Biochemist: Let's take the two chains first. The target is a deacetylase sirtuin-type domain-containing protein from Syntrophorhabdaceae, possibly just one domain of it: MADNATDRTNIEHSETAQRYDRLRKSIPFIRKPNVLLLTCGISGTFPNEVPLILQMVKEFDAFNEGNDPWNEHDFGAFDFRGEMIFWKIDDHKGHEGYELVLTVMLASEY
The binder is a nanobody, and this is its starting sequence: QVQLVESGGGLVQAGGSLRLSCAASGLTVSTYFMGWFRQAPGKEREFVAAILDDGRIFYADSVKGRFTISRDNSKNTQYLQMNSLKPEDTAVYYCAANDGSGLYPGDGIQYWGQGTQVTVSS

Co-folded model of the target and the binder:
């Protein structure tokens, strides 16, 4: 018999994933109160490839139980020219004037 | 004060195995980003594997299926099991840690170990 608490939790995760997908799919048109952050490592290592990296973040769909165990689509990783790239979405809930923050970074910057 | 002490490196023939350990003090491995990076002579340091602060695990494509990262919280120690080693895996391996708690990325890895040499001969 399915657990009602489990069903509600799955619905909340699915709604979170949809909300986070809308943010990520909005690249490059992310505006306040949401924000897109690129770390110094990304811009310094790949100064001419930022648009390509951002397109790869926008199109990312390689979620699995290992990298997305809660099915919230809040984190992803991919190799790009020998570097491991992480991206993540954090809900700041209005703290410091931000709602959702999408960050793209090197793994060494996590 | 935080210290990360790697051990388990050495010389091994291709196809062999090694297990690296990273003993931590001054931090709790179960709540930190804990990772392994390596640097071969004349090359830039590269990511190998990590356990994130929320427990998610990631591997570089070049080691996926051959290396396994794990931790033993009771010993406050992280491990890297390296199987099917290749000459290309020859490098100094560094344990790395960051608390992962910031609302924004920090200045990168906060703590590094001294490194342990892994040499894979043909």
């Amino acid at each position: 018999m399915a657990d009602n608490a489990t069903d509600r939790t799955n619905i909340e995760h699915s709604e979170t994933a949809q909300r986070y997908d809308r943010l990520r799919k909005s690249i490059p048109f992310i505006r306040k109160p949401n924000v897109l952050l690129l770390t110094c490592g990304i811009s310094g290592t790949f100064p001419n490839e930022v648009p390509l990296i951002l397109q790869m973040v926008k199109e990312f769909d390689a979620f699995n139980e290992g990298n997305d165990p809660w099915n919230e689509h809040d984190f992803g990783a991919f190799d790009f020219r020998g570097e491991m790239i992480f991206w993540k979405i954090d809900d700041h809930k209005g703290h410091e004037g931000y709602e959702l923050v999408l960050t793209v970074m090197l793994a060494s910057e996590y | 004060q935080v210290q990360l002490v790697e051990s388990g490196g050495g010389l091994v023939q291709a196809g062999g195995s090694l297990r690296l350990s990273c003993a931590a003090s001054g931090l709790t491995v179960s709540t930190y980003f804990m990772g392994w990076f390596r640097q071969a002579p004349g090359k830039e340091r590269e990511f190998v594997a990590a356990i994130l602060d929320d427990g998610r695990i990631f591997y570089a494509d070049s080691v996926k299926g051959r290396f396994t990262i794990s931790r033993d919280n009771s010993k406050n120690t992280q491990y890297l099991q390296m199987n099917s080693l290749k000459p290309e895996d020859t490098a100094v391996y560094y344990c790395a840690a960051n608390d992962g708690s910031g609302l924004y990325p920090g200045d990168g890895i906060q703590y590094w170990g001294q490194g342990t040499q892994v040499t894979v001969s043909s």
Which surface does the nanobody use?

Structural biologist: It covers a mostly hydrophobic patch of target strands, with F75, A77, M84 and F86 at its heart. Around that lie a loop from G66 to W70, with D74 close by, a polar edge at H92 and E96, and the chain's end, A107 to Y110. CDR2 crosses the middle, CDR3 runs along the chain end and the polar edge, and F33 of CDR1 rests on Y110. Numbering is sequential along each chain, not an antibody scheme. Everything here, structures and binding effects alike, is computed from models, and nothing has been measured.

Biochemist: Then the first round is Y to E at position 104, in CDR3. Characterise the binding outcome.

Structural biologist: Impaired binding, by prediction, so the edit is dropped. In the starting design, the binder's Y104 packs against target residues L37, H92, Y98 and V101 and hydrogen-bonds to E96. With glutamate there, the model finds no dependable placement, and none of those contacts can be relied on. A likely reason is that the edit swaps an aromatic ring for a negative charge beside the target's own acidic E96.

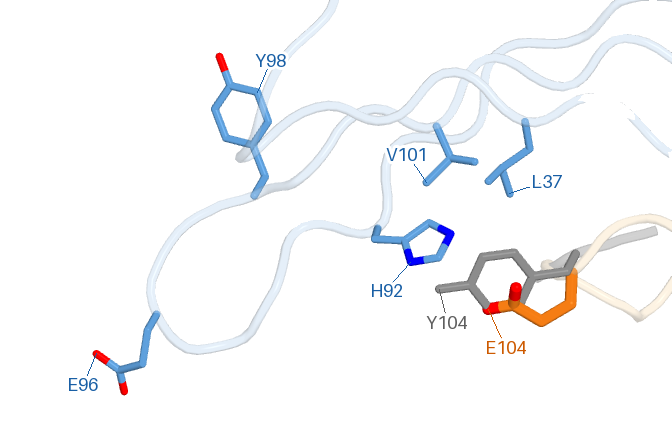
Close-up of Y104E with target residues L37, H92, E96, Y98 and V101; the old side chain is gray, the new one orange and the target blue. Only one of the repeated predictions is pictured each time, with dashes for its possible hydrogen bonds; the text counts only contacts that most of the models share.

Biochemist: Next is L to A at position 52, in CDR2. Can you tell me whether it improves or worsens binding to the target?

Structural biologist: It worsens it, and the predicted loss is large. The working design stays as it started. L52 sits over the hydrophobic centre, touching the target's F75, F86 and Y110. The alanine version has no trustworthy pose, so no contact survives to be read. Alanine is probably too small to fill the space among those three rings.

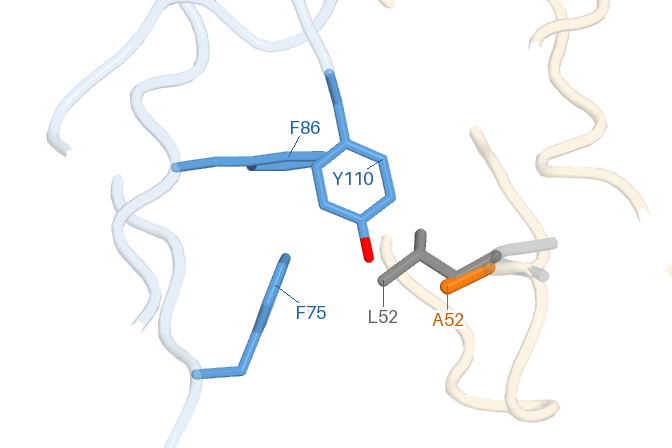
Close-up of L52A with target residues F75, F86 and Y110.

Biochemist: One residue along in CDR2, D to K at position 53. Would the binder bind better or worse after that?

Structural biologist: Worse, according to the prediction, and the aspartate stays. D53 both hydrogen-bonds to the target's Y110 and packs against it. Once lysine replaces it, the model can't place the interface with confidence. The edit reverses the charge and lengthens the side chain, and either could cost the contact with Y110.

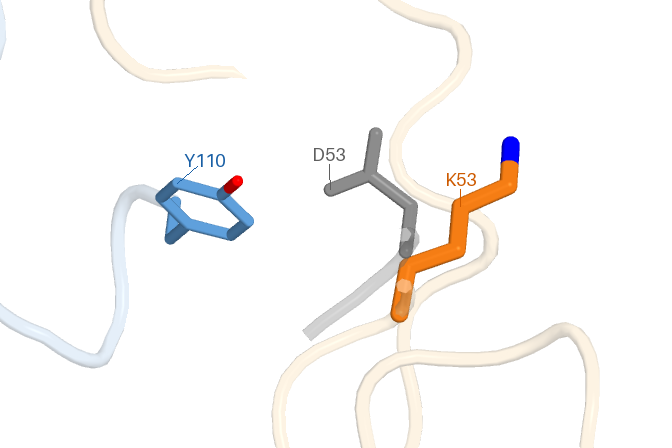
Close-up of D53K with target residue Y110.

Biochemist: Now CDR3 again, with G to T at position 108. How would you characterise the binding outcome?

Structural biologist: Strongly impaired binding is what the models predict, and the edit is not kept. G108 makes only a glancing approach to the target's S108 and E109, so little direct contact is at stake. Even so, the threonine version has no reliable pose. My inference is that there isn't room for a side chain where the loop passes this close to the target.

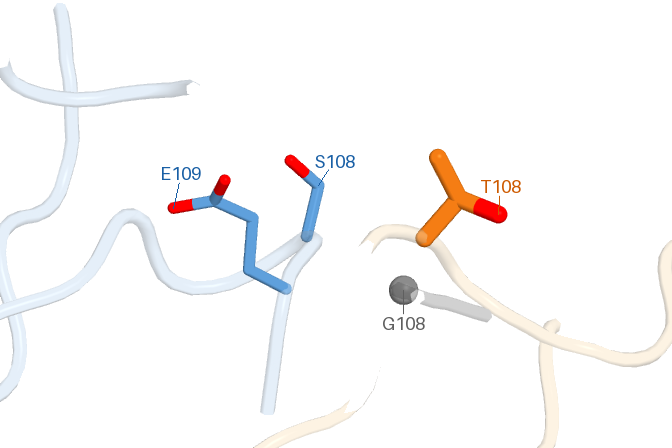
Close-up of G108T with target residues S108 and E109.

Biochemist: Back to position 52, this time L to V. Does that improve or worsen binding?

Structural biologist: It improves it, by prediction, and V52 joins the working design. Valine still packs on the target's F75 and Y110, though it gives up F86. Elsewhere, the binder's I57 gains a backbone-to-backbone hydrogen bond with G66 and P105 reaches M105, while Y104 lets go of Y98 and V101. Set beside the alanine result, this suggests the pocket wants a hydrophobic side chain of moderate size. Why valine should beat leucine is less clear from the contacts.

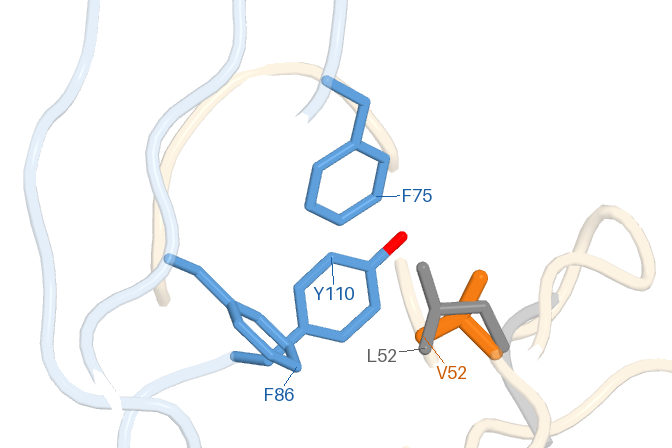
Close-up of L52V with target residues F75, F86 and Y110.

Biochemist: With V52 in place, the next round is R to P at position 56, in CDR2. Is the binder expected to bind better or worse?

Structural biologist: Much worse, on the computed ranking, so R56 remains. This arginine does several jobs at once: it forms a salt bridge with the target's D74, hydrogen-bonds to the backbone of N67, and packs on N67, P69 and F75. Proline leaves the model without a confident interface. It has no charge to offer D74, which is probably a large part of the loss.

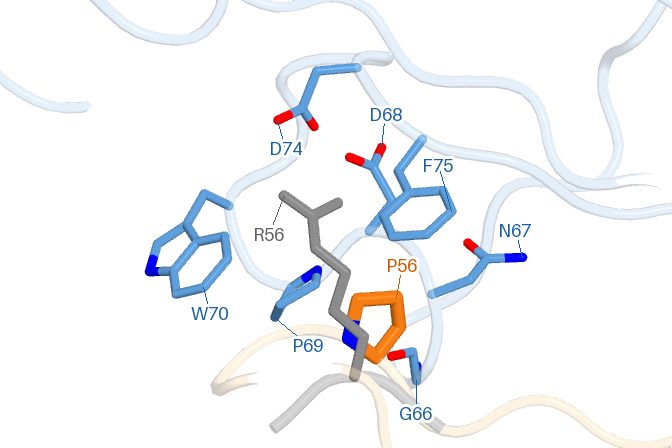
Close-up of R56P, the variant laid onto the earlier design's pose, with target residues G66, N67, D68, P69, W70, D74 and F75.

Biochemist: Turn to the end of CDR3, with I to S at position 109. What is the binding outcome?

Structural biologist: Impaired binding, and by a wide margin in the prediction. The edit goes no further. I109 packs on the target's S108 and also pairs with it, backbone to backbone. In the serine version, neither contact can be placed reliably. Serine is smaller and polar, so the lost hydrophobic bulk is the likeliest cause.

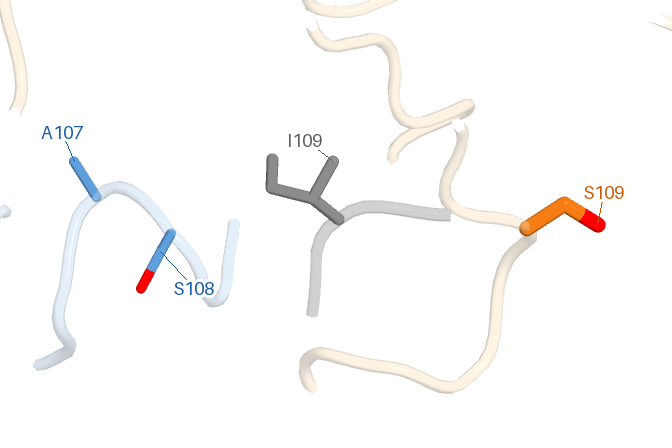
Close-up of I109S, the variant laid onto the earlier design's pose, with target residues A107 and S108.

Biochemist: Position 53 comes up again, now D to F. Can you say whether it improves or worsens binding?

Structural biologist: It is predicted to worsen it severely, and D53 stays. One might hope for a phenylalanine to stack on the target's Y110, but the model gives no dependable pose to show that. What the edit certainly removes is the side chain's charge and its means of hydrogen-bonding to Y110. Lysine did poorly here too, so the small acidic side chain seems to matter.

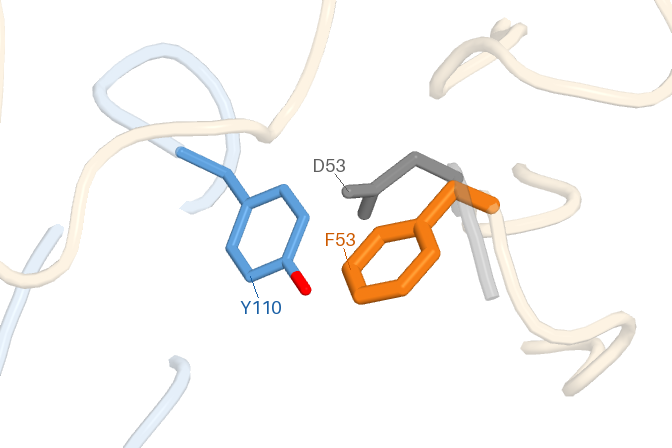
Close-up of D53F with target residue Y110.

Biochemist: What about D to E at position 99, in CDR3? Better or worse?

Structural biologist: Better, by prediction, and E99 is carried forward alongside V52. Neither the aspartate nor the glutamate has a steady contact with the target, so any benefit must be indirect. In the new model, the binder's G106 gains backbone-to-backbone hydrogen bonds with E109 and Y110, while R56 loses its packing on P69. The charge is unchanged and the side chain is slightly longer, but the contacts don't say how that would lead to the new bonds.

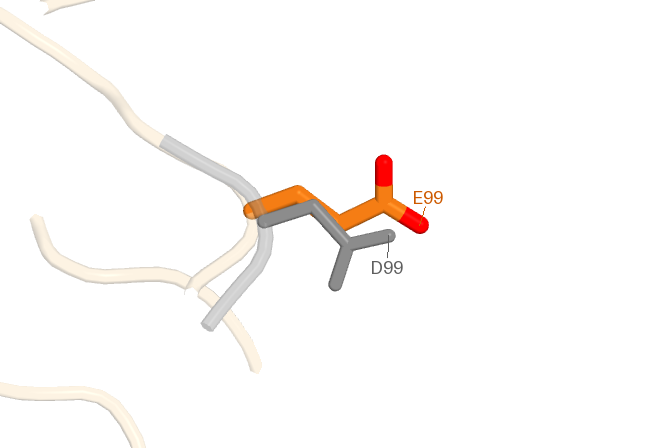
Close-up of D99E, where no target residue is close enough to be drawn.

Biochemist: The working design now has V52 and E99. On that background, characterise R to Y at position 56.

Structural biologist: Binding is predicted to be badly impaired, and the arginine is kept. R56 still has its salt bridge with the target's D74 and its hydrogen bond to the backbone of N67, and it packs on N67, W70 and F75. Tyrosine brings an aromatic ring and a polar group, yet the model has no confidence in where the interface sits. As with proline, the positive charge facing D74 is gone.

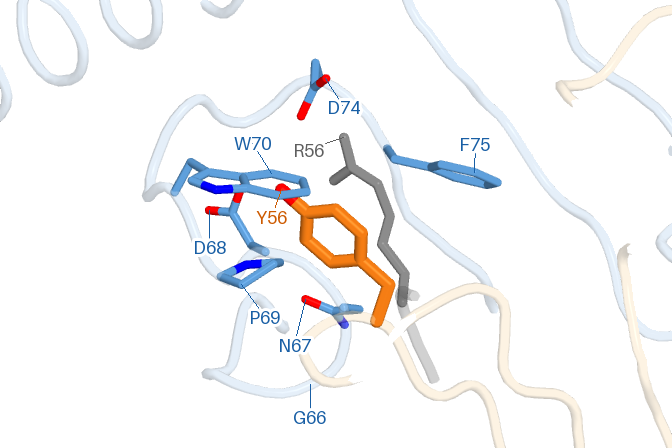
Close-up of R56Y, the variant laid onto the earlier design's pose, with target residues G66, N67, D68, P69, W70, D74 and F75.

Biochemist: G106 has just come up. Does G to Y at position 106 improve or worsen binding?

Structural biologist: It worsens it, with a large predicted drop, so the glycine stays. G106 pairs through its backbone with the target's E109 and Y110. With tyrosine, that pairing can no longer be modelled with any certainty. A bulky side chain probably doesn't fit where the two backbones run so close.

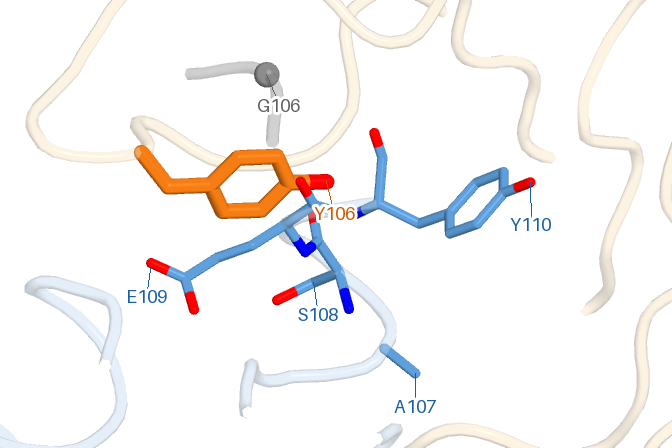
Close-up of G106Y, the variant laid onto the earlier design's pose, with target residues A107, S108, E109 and Y110.

Biochemist: Over to CDR1, with F to A at position 33. Would binding be better or worse?

Structural biologist: Far worse, as the models have it, and F33 is retained. Its ring packs on the target's F86 and Y110. Alanine leaves the interface without a reliable placement. The simplest inference is that a methyl group can't replace the contact surface of an aromatic ring between two others.

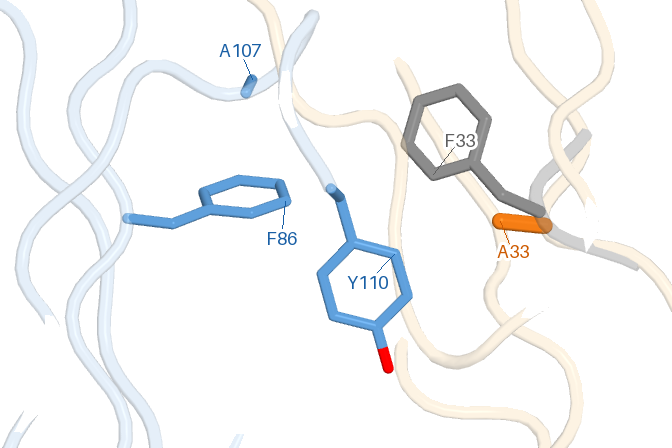
Close-up of F33A, the variant laid onto the earlier design's pose, with target residues F86, A107 and Y110.

Biochemist: Another edit at position 56, R to M. What outcome is predicted?

Structural biologist: Strongly impaired binding, so R56 holds its place once more. The contacts at risk are the same: the salt bridge with the target's D74, the hydrogen bond to the backbone of N67, and packing on N67, W70 and F75. Methionine is long and flexible, so it could in principle keep some of the packing, but it is uncharged. No trustworthy pose results, which again points to the charge.

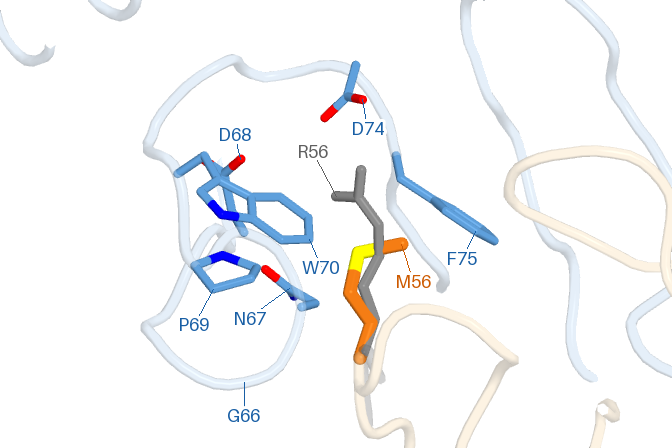
Close-up of R56M, the variant laid onto the earlier design's pose, with target residues G66, N67, D68, P69, W70, D74 and F75.

Biochemist: D to K at position 53 returns, now with V52 and E99 present. Does the new background change whether it improves or worsens binding?

Structural biologist: It still worsens it, and the predicted loss is now large where before it was plain. The edit is set aside again. D53 has kept its hydrogen bond to the target's Y110 and its packing there, and the lysine version again lacks a confident pose. Reversing the charge looks unfavorable on both backgrounds.

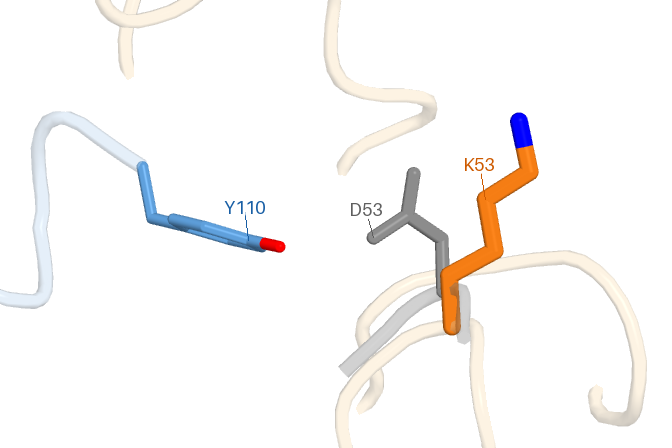
Close-up of D53K in the later working design, with target residue Y110.

Biochemist: Still in CDR2, F to G at position 58. Better or worse?

Structural biologist: Much worse, in the prediction, and the phenylalanine stays. F58 packs broadly on the target strands, against F75, G76, A77 and F86, and on N67 in the loop. Glycine has no side chain to do any of that, and the model loses its hold on the interface. Here the missing hydrophobic surface is a natural explanation.

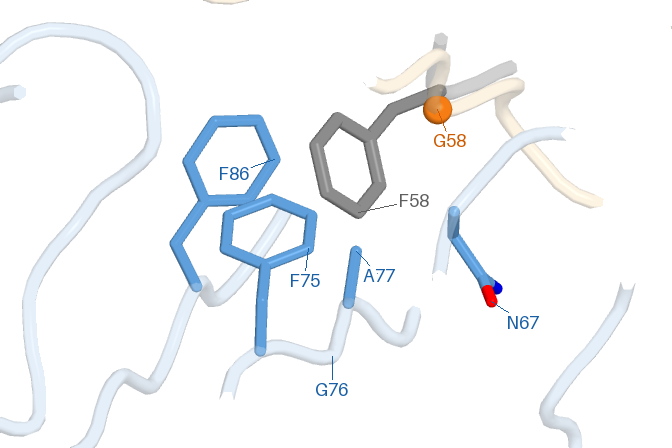
Close-up of F58G with target residues N67, F75, G76, A77 and F86.

Biochemist: A subtle one in CDR3: N to D at position 98. Characterise the binding outcome.

Structural biologist: Impaired binding, with a large predicted loss, and N98 stays. The asparagine side chain hydrogen-bonds to the backbone of the target's Y110, whereas aspartate only grazes that residue. The binder's G106 also loses its backbone bond with E109. New packing of F47 on F86 and R56 on P69 doesn't make up for this. The two side chains are nearly the same size, so the added negative charge is the likely culprit.

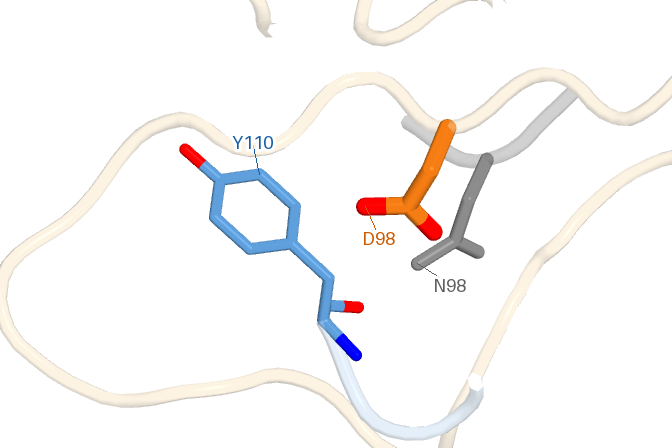
Close-up of N98D with target residue Y110.

Biochemist: And I to T at position 57, in CDR2? Can you tell me if that improves or worsens binding?

Structural biologist: It improves it, by prediction, so T57 joins V52 and E99 in the working design. The residue's contact with the target is a backbone-to-backbone hydrogen bond with G66, and threonine keeps it. Around it, D54 now packs on W70 and R56 on P69, while V52 loses F86. Since the bond doesn't rely on the side chain, a polar residue is evidently tolerated here, but the contacts only partly account for the gain.

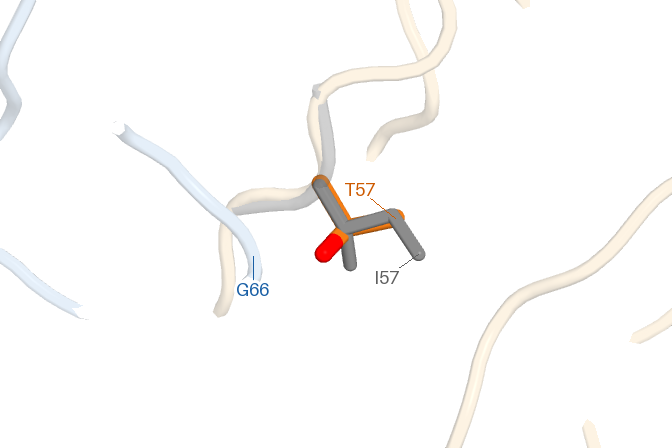
Close-up of I57T with target residue G66.

Biochemist: Position 109 again, I to L this time. Would the binder bind better or worse?

Structural biologist: Far worse, on the prediction, and the isoleucine remains. Leucine keeps the backbone pairing with the target's S108 but loses the packing on it. Other bonds go too: G102 to K88, Y104 to E96, and G106 to Y110. Both side chains are hydrophobic and equal in size, so shape seems to count as well as greasiness.

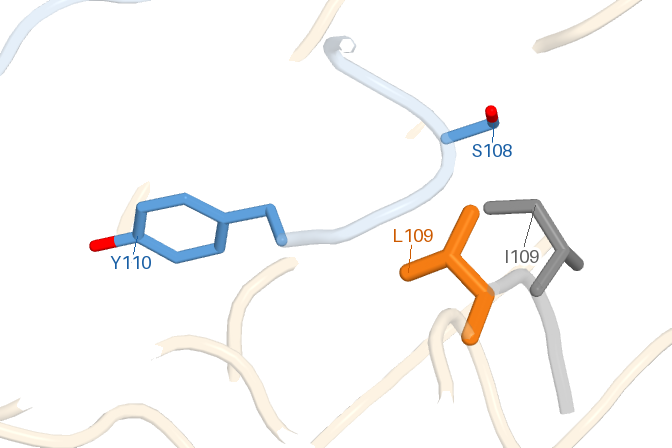
Close-up of I109L with target residues S108 and Y110.

Biochemist: And D to I at position 54, in CDR2. What is the outcome there?

Structural biologist: Impaired binding, again by a large predicted margin, so D54 stays. Its listed contact is packing on the target's W70. A hydrophobic isoleucine might be expected to suit a tryptophan, yet the model finds no dependable pose. That single contact doesn't explain so large a loss, though the edit does remove a negative charge.

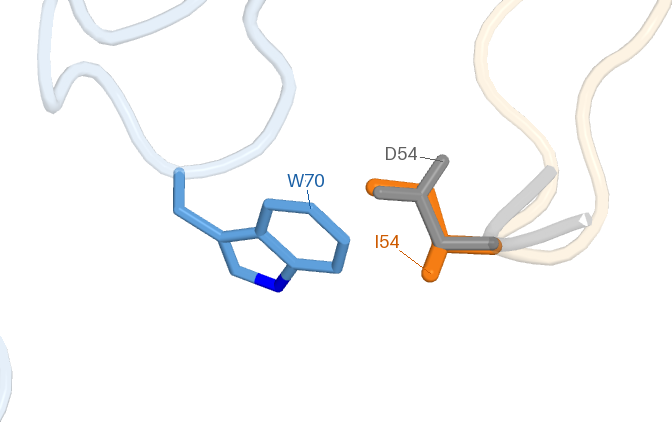
Close-up of D54I, the variant laid onto the earlier design's pose, with target residue W70.

Biochemist: So where does the working design end up?

Structural biologist: The best design carries three edits, L52V, D99E and I57T, and is predicted to bind far better than the starting one. Its modelled interface is confident. The full sequence is: QVQLVESGGGLVQAGGSLRLSCAASGLTVSTYFMGWFRQAPGKEREFVAAIVDDGRTFYADSVKGRFTISRDNSKNTQYLQMNSLKPEDTAVYYCAANEGSGLYPGDGIQYWGQGTQVTVSS

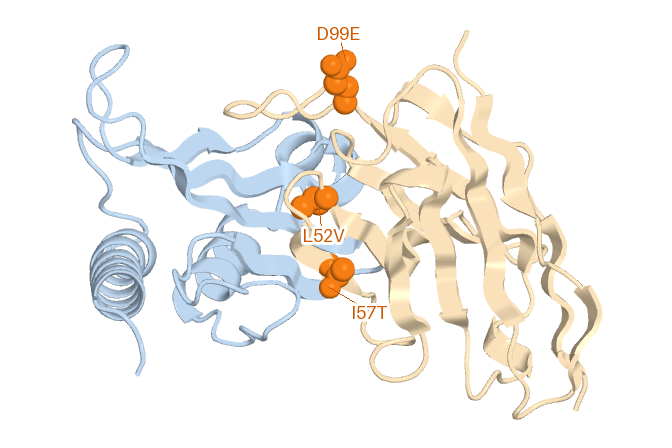
The whole final complex, target pale blue and binder pale orange, with the side chains that differ from the start as orange spheres.

Biochemist: What, then, does this target want from a binder?

Structural biologist: The predictions favor a hydrophobic centre framed by a few exact polar contacts. For the centre, keep aromatic rings at 33 and 58, against the target's F86, Y110 and the F75 strand. At 52, choose a mid-sized hydrophobic residue: valine ranks above leucine, and alanine falls well short.

Position 56 needs arginine, to meet D74 and the backbone of N67; proline, tyrosine and methionine all fail in the models. Position 53 calls for aspartate facing Y110, since neither lysine nor phenylalanine replaces it. Aspartate is also favored at 54, for reasons that are less clear.

In CDR3, keep tyrosine at 104 for H92 and E96, and the uncharged amide of asparagine at 98 for the backbone of Y110. Isoleucine suits 109 better than serine or leucine. Leave the glycines at 106 and 108 alone, because the one bulkier residue tried at each is predicted to be very costly.

Positions 57 and 99 have more freedom. Threonine at 57 and glutamate at 99 both help in the models, though neither side chain has a clear target contact to explain it. What to avoid, then, is added bulk where CDR3 runs along the chain end, new negative charge at 98 or 104, and the loss of charge at 53 or 56. Whether any of this holds for the real proteins is a question only experiment can settle.